# Fitting a nanobody to a methionine-rich patch on an SCP2 domain

This site on an SCP2 domain-containing protein from Brevibacillus posed a problem of shape and solvation. Its helices presented methionine, phenylalanine and leucine side chains, with lysine and aspartate close by. A binder had to cover an oily surface that offered few directional interactions, without stranding the neighbouring charges away from water.

Every structure and binding effect described here was predicted by computation, and none was measured.

Target sequence: MTVQETMAALADKINANPAGLEGLRAVFHFQLKDSGLFQITFSENAVSVVEGGPDEAACILEMSDSNFIKLVRGELNPTMAFMMGKLKVKGDLGLSLKLQSILQKYQ

Starting nanobody: QVQLQESGGGLVQAGGSLRLSCAASGSTSGIFIMGWYRQAPGKQRELVAVIVAESINYADSVKGRFTISRDNAKNTVYLQMDSLRPEDTAVYYCNAVGPSREQDFYWGQGTQVTVSS

Numbering runs sequentially along each chain rather than following an antibody scheme. In the starting model, binder residues I33, Y37, L47, V50 and V97 surrounded target M83, with Y37 hydrogen-bonded to its backbone. Each round was compared with the reference, the best design up to that point.

## Round 1: V50L+P99Y

V50L+P99Y was predicted to weaken binding, and the starting design remained the reference. V50 in CDR2 had rested against target T79 and M83, while P99 in CDR3 had grazed target G91 and L93. The variant could not be placed reliably. Both side chains grew, so crowding was plausible, but neither could be singled out.

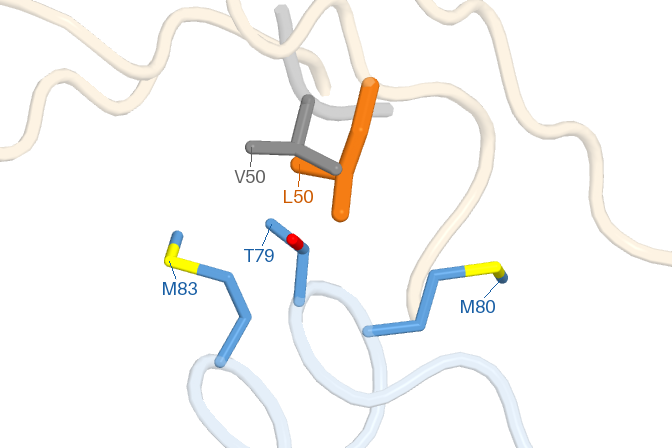
V50L beside target T79, M80 and M83, with the old side chain gray, the new one orange and target residues blue. Only one of the repeated predictions is pictured each time, with dashes for its possible hydrogen bonds; a bond that most other predictions lack is treated as absent in the text.

## Round 2: F32N+N95F

With F32N+N95F, predicted binding was weaker, and the pair was dropped. F32 in CDR1 had covered target L93, G94 and L97, a nonpolar surface poorly suited to an amide. Binder N95, only marginally in contact with target M83, became much bulkier. Without a dependable pose, either explanation remained possible.

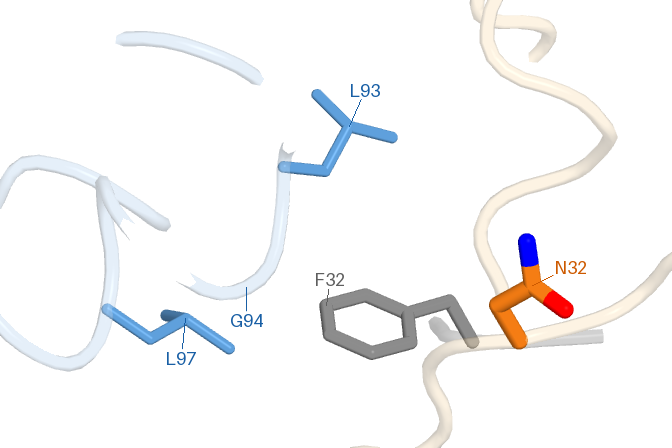
F32N with target L93, G94 and L97.

## Round 3: N57M

N57M was expected to reduce affinity and was not kept. In CDR2, N57 had hydrogen-bonded to target N77 while lying against target M80. Methionine lacks the amide for that bond, a likely cost, although the variant's placement was too uncertain to show what it did instead.

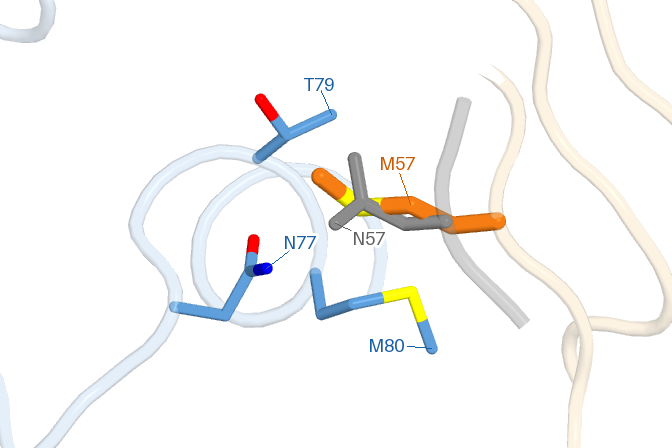
N57M with target N77, T79 and M80.

## Round 4: E102P

E102P was predicted to strengthen binding and became the reference. The CDR3 glutamate had made no consistent contact, whereas proline settled against target F82, V89 and L93, and binder I33 also reached L93. A compact nonpolar ring probably suited this patch better than a carboxylate, and may have stiffened the loop too.

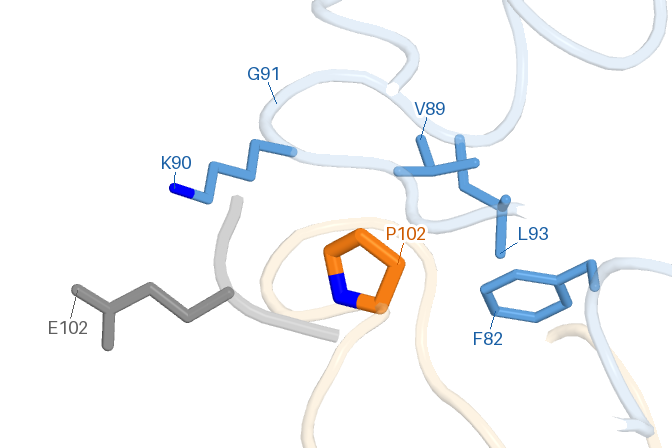
E102P with target F82, V89, K90, G91 and L93, the old binder superimposed on the new pose.

## Round 5: Y58F+Q103E

The modelled interface deteriorated with Y58F+Q103E, and neither substitution was retained. Binder position 58 skimmed target M80 with or without its hydroxyl. E103 in CDR3 kept the glutamine's light contact with target V89 and brushed K90, which binder P102 now contacted as well. These small shifts did not explain the loss.

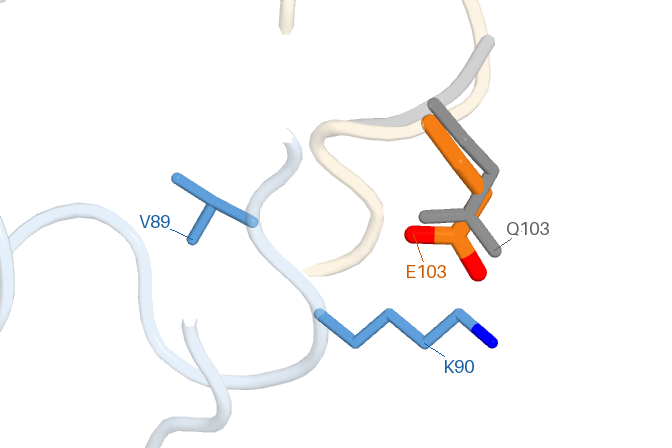
Q103E with target V89 and K90.

## Round 6: A53G+P99R

A53G+P99R was expected to enhance affinity, and both substitutions entered the reference. R99 preserved the proline's backbone-to-backbone hydrogen bond with target L93 and added a salt bridge to target D92. Position 53 in CDR2 stayed clear of the target. The charge pair was the likelier source of the gain, though this round could not separate the two changes.

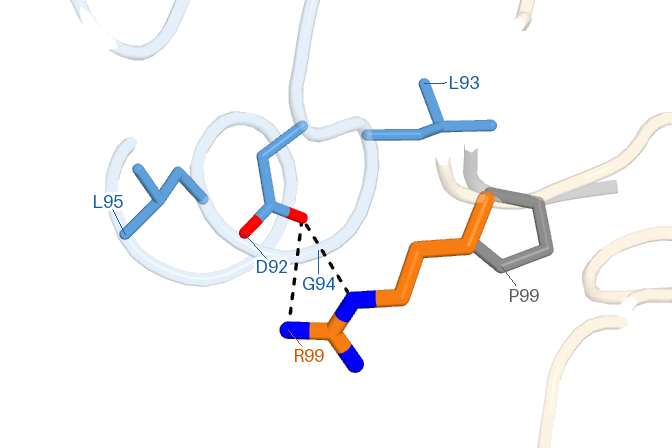
P99R with target D92, L93, G94 and L95.

## Round 7: G98I+P102L

The G98I+P102L variant was predicted to bind much more weakly and was discarded. Binder G98 had grazed target L93, and P102 had engaged target F82, V89, K90 and L93; neither replacement held a contact. Elsewhere, binder F32 lost target G94, I33 lost L93 and V97 lost F82. Replacing both glycine and proline, with their distinctive backbone preferences, may have reshaped CDR3.

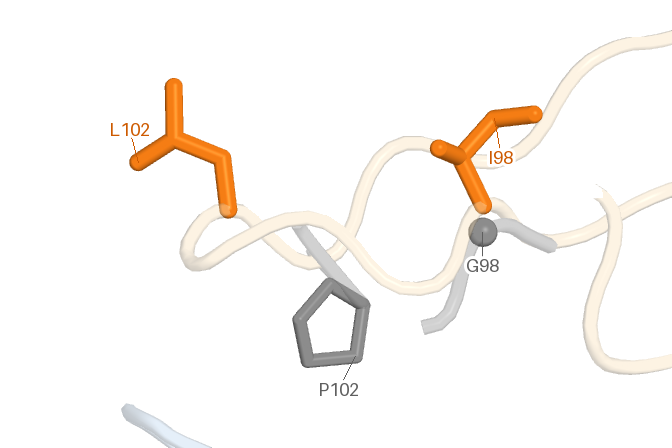
P102L and G98I, with the old binder superimposed on the new pose and no target residue near enough to draw.

## Round 8: R99W

R99W was predicted to weaken binding sharply, so arginine stayed. Tryptophan lay against target L93 but gave up both the D92 salt bridge and the backbone bond to L93. Binder F32, I33 and P102 also lost contacts, while Q103 gained a hydrogen bond to the backbone of target V89. Arginine's polar interactions apparently helped seat the loop in a way aromatic bulk could not.

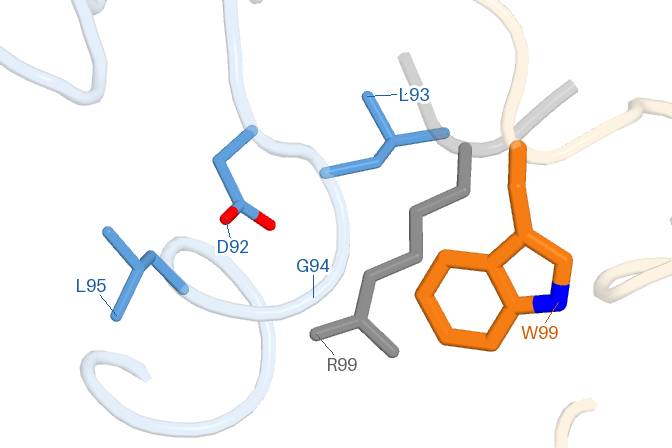
R99W with target D92, L93, G94 and L95.

## Round 9: F32L+V52A

The modelled interface improved with F32L+V52A, which became the reference. L32 retained target L93 and L97 but gave up G94, and A52 in CDR2 still met L97. Binder I33 now reached L97 too. Smaller nonpolar side chains may have let this helix settle closer, although the credit could not be divided between them.

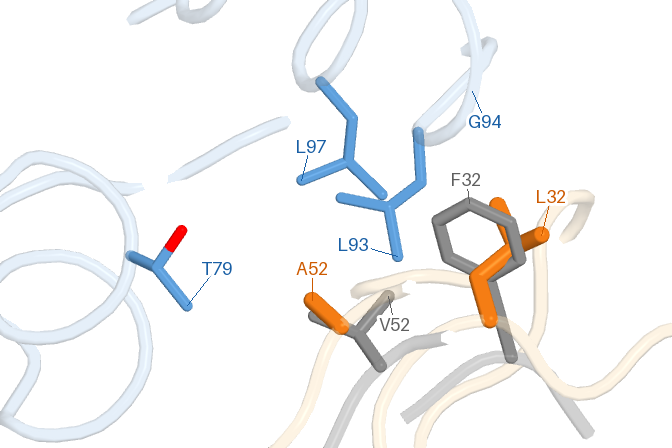
F32L and V52A with target T79, L93, G94 and L97.

## Round 10: F105L

For F105L, predicted binding was weaker, and the reference stood. The CDR3 phenylalanine had lain against target F82 and M83, whereas leucine made no lasting contact. Binder I33 also lost target L97, while P102 picked up K90. Leucine probably lacked the reach and flat face that suit aromatic and sulfur-containing partners.

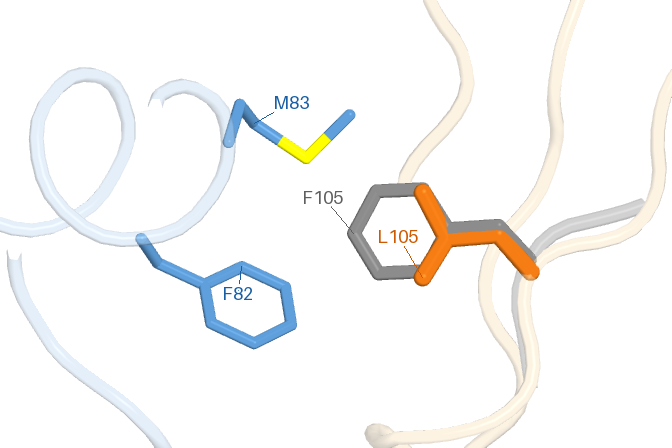
F105L with target F82 and M83.

## Round 11: I33V

I33V was expected to reduce affinity and was set aside. In CDR1, isoleucine had spanned target F82, M83, L93 and L97; valine kept only M83 and L97. Shortening the side chain by one carbon seemingly left a gap between the target helices.

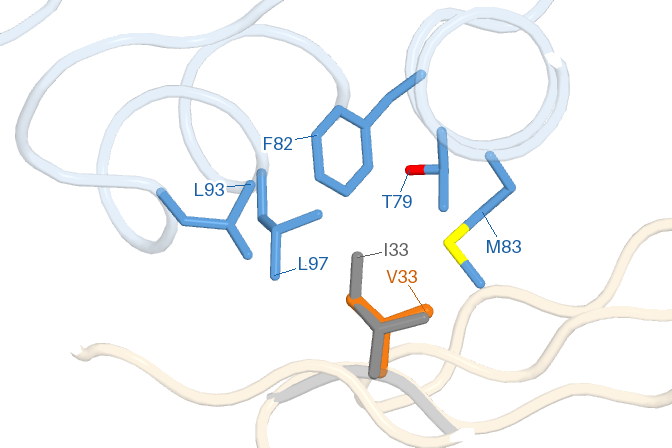
I33V with target T79, F82, M83, L93 and L97.

## Round 12: F105I

With F105I, the modelled interface deteriorated severely, and phenylalanine was retained. Like leucine, isoleucine failed to maintain contact with target F82 and M83, suggesting that hydrophobicity alone was insufficient. The contacts did not reveal why it fared worse than leucine.

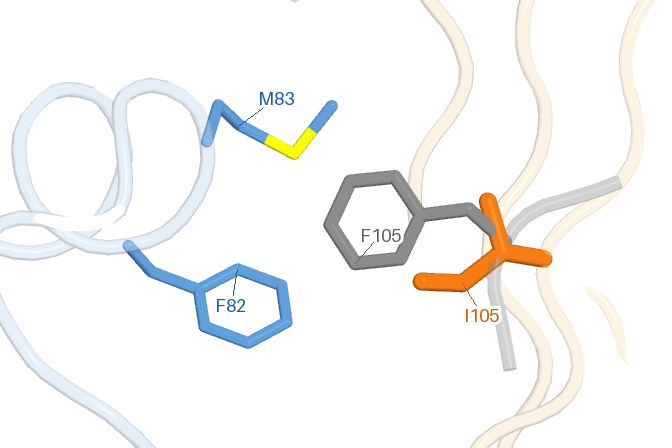
F105I with target F82 and M83.

## Round 13: G98Y+R99F

Predicted binding was far weaker for G98Y+R99F, which went no further. Y98 lost the glycine's slight contact with target L93. F99 merely skirted target D92, L93 and G94, without the salt bridge or backbone hydrogen bond. This echoed R99W, though the loss of glycine may also have contributed.

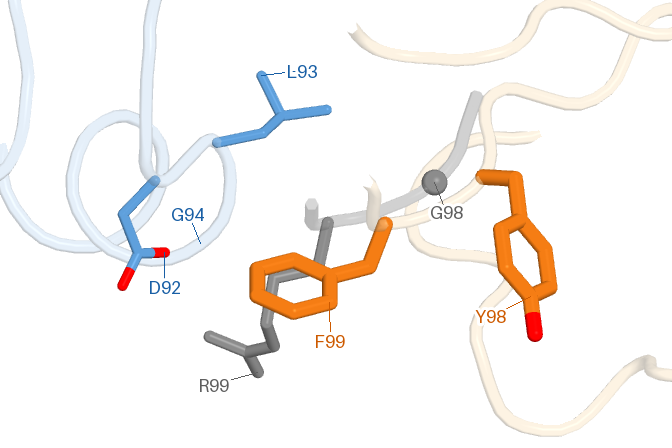
R99F and G98Y with target D92, L93 and G94.

## Round 14: F105E

F105E was expected to reduce affinity greatly and was rejected. Glutamate, a poor partner for nonpolar side chains, did not take over the ring's contacts with target F82 and M83. Binder R101 instead hydrogen-bonded to both their backbones and leaned on M83, but that rearrangement apparently could not compensate.

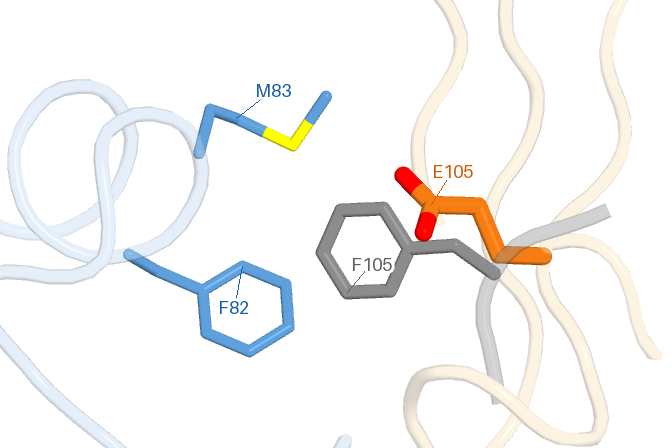
F105E with target F82 and M83.

## Round 15: V50K

V50K was predicted to weaken binding substantially, leaving the reference unchanged. Valine had fitted against target T79 and M83, and the lysine variant yielded no trustworthy pose. A long, charged side chain would presumably be hard to accommodate in this largely nonpolar spot.

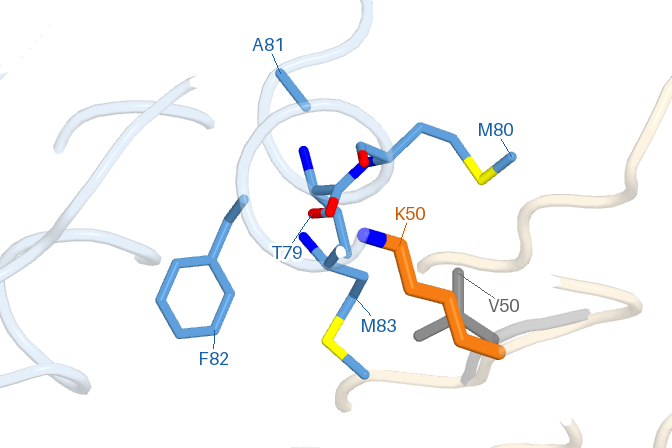
V50K with target T79, M80, A81, F82 and M83, the variant superimposed on the earlier design's pose.

## Round 16: I33L

The I33L variant was predicted to bind more weakly and was not carried forward. Leucine kept target F82, M83 and L93 but lost L97. Because the two side chains are isomers, this result, together with I33V, suggested that branching mattered as well as size.

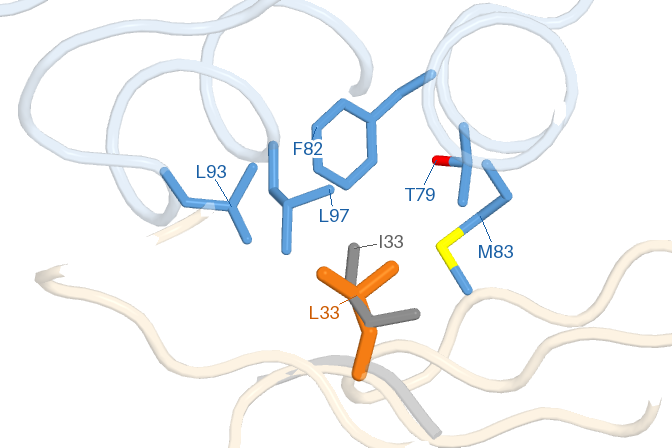
I33L with target T79, F82, M83, L93 and L97.

## Round 17: Y58R+S100L

Y58R+S100L left predicted binding much weaker, and both substitutions were dropped. Binder Y58 and S100 had made only glancing contact with target M80 and G91, respectively. The variant had no reliable placement, and those peripheral contacts did not account for so large a loss.

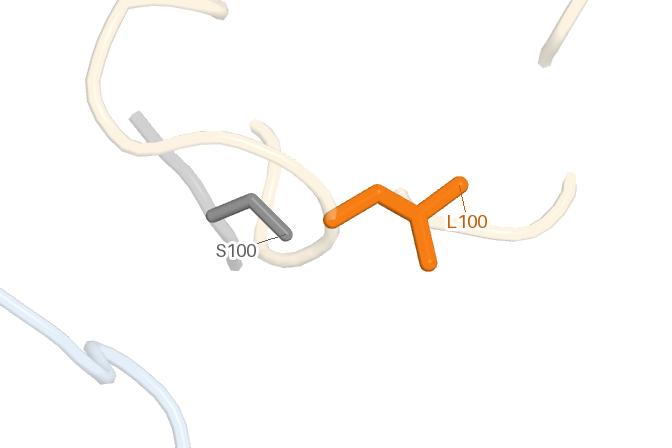
S100L, with the variant superimposed on the earlier design's pose and no target residue near enough to draw.

## Round 18: Q103E

Q103E was predicted to strengthen binding and became the reference. Glutamate, like glutamine, only brushed target V89, while binder P102 gained contact with target K90. Attraction to that lysine was conceivable, but no salt bridge appeared and the contacts left the gain unexplained. The same substitution had accompanied a loss in round 5, so either Y58F or the earlier background may have made the difference.

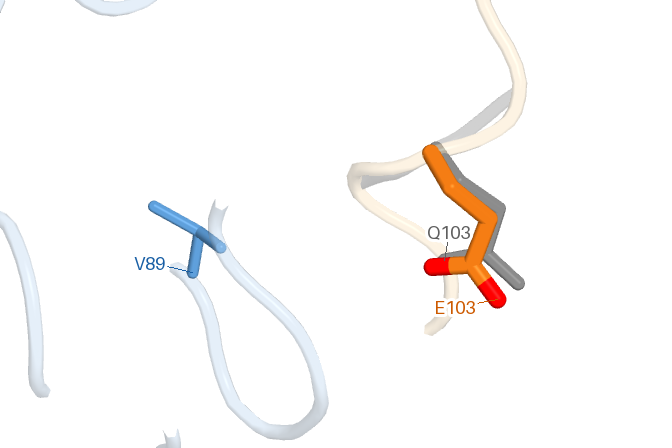
Q103E with target V89.

## Round 19: S55Y+N57Q

S55Y+N57Q was expected to reduce affinity, and the reference held. In CDR2, S55 had grazed target Q100; tyrosine instead hydrogen-bonded to target N77 and lay against T79. Q57 kept target M80 but lost the asparagine's bond to N77, and binder V50 shifted from T79 to M80. Handing that bond to another residue may have compromised the fit, though neither substitution was tested alone.

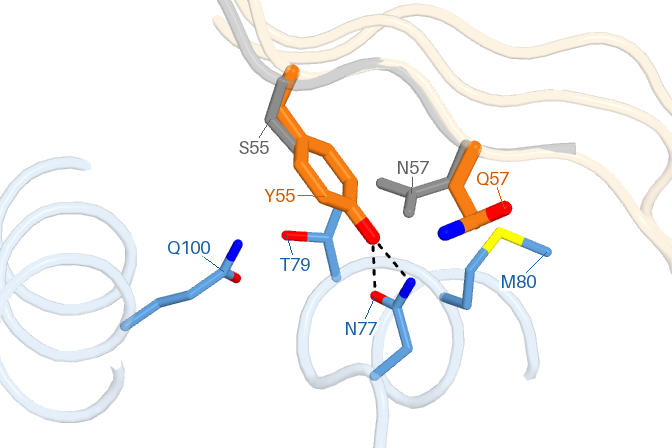
N57Q and S55Y with target N77, T79, M80 and Q100.

## What this target wants from a binder

The best design came from round 18 and carried F32L+V52A+A53G+P99R+E102P+Q103E. It was predicted to bind far more tightly than the starting nanobody, with a confidently modelled interface.

Final sequence: QVQLQESGGGLVQAGGSLRLSCAASGSTSGILIMGWYRQAPGKQRELVAVIAGESINYADSVKGRFTISRDNAKNTVYLQMDSLRPEDTAVYYCNAVGRSRPEDFYWGQGTQVTVSS

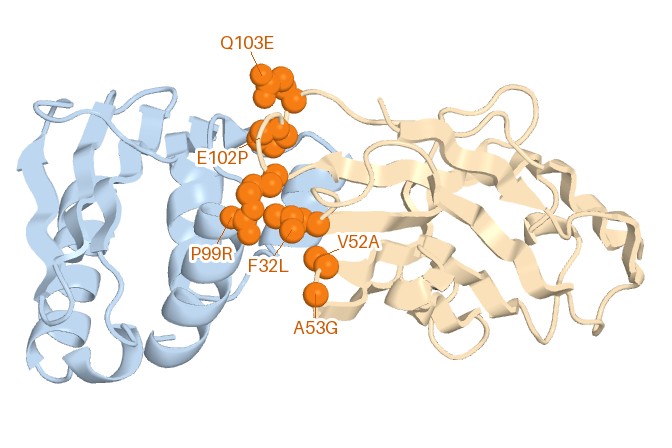
The whole final complex, with the target pale blue, the binder pale orange and side chains that differ from the start as orange spheres.

The predictions favored closely fitted nonpolar side chains over target F82, M83 and L93: isoleucine at binder position 33, proline at 102 and an aromatic ring at 105. Binder V50 covered target T79 and M83, and L32, introduced together with A52, met target L93 and L97. Binder Y37, L47 and V97 completed the enclosure of M83 but were never varied.

Around that core, the models favored specific polar partners: arginine at binder position 99 for target D92, and asparagine at 57 for target N77. Glutamate at 103 helped in the later background, for reasons that remained unclear.

The predictions argued against charge at binder positions 50 and 105, aliphatic substitutes for F105, aromatic substitutes for R99, and even conservative changes to I33. Bulky replacements for G98 also fared badly, though always alongside another substitution. Overall, matching the shape of the oily patch and pairing the polar groups at its rim served better than adding hydrophobic bulk.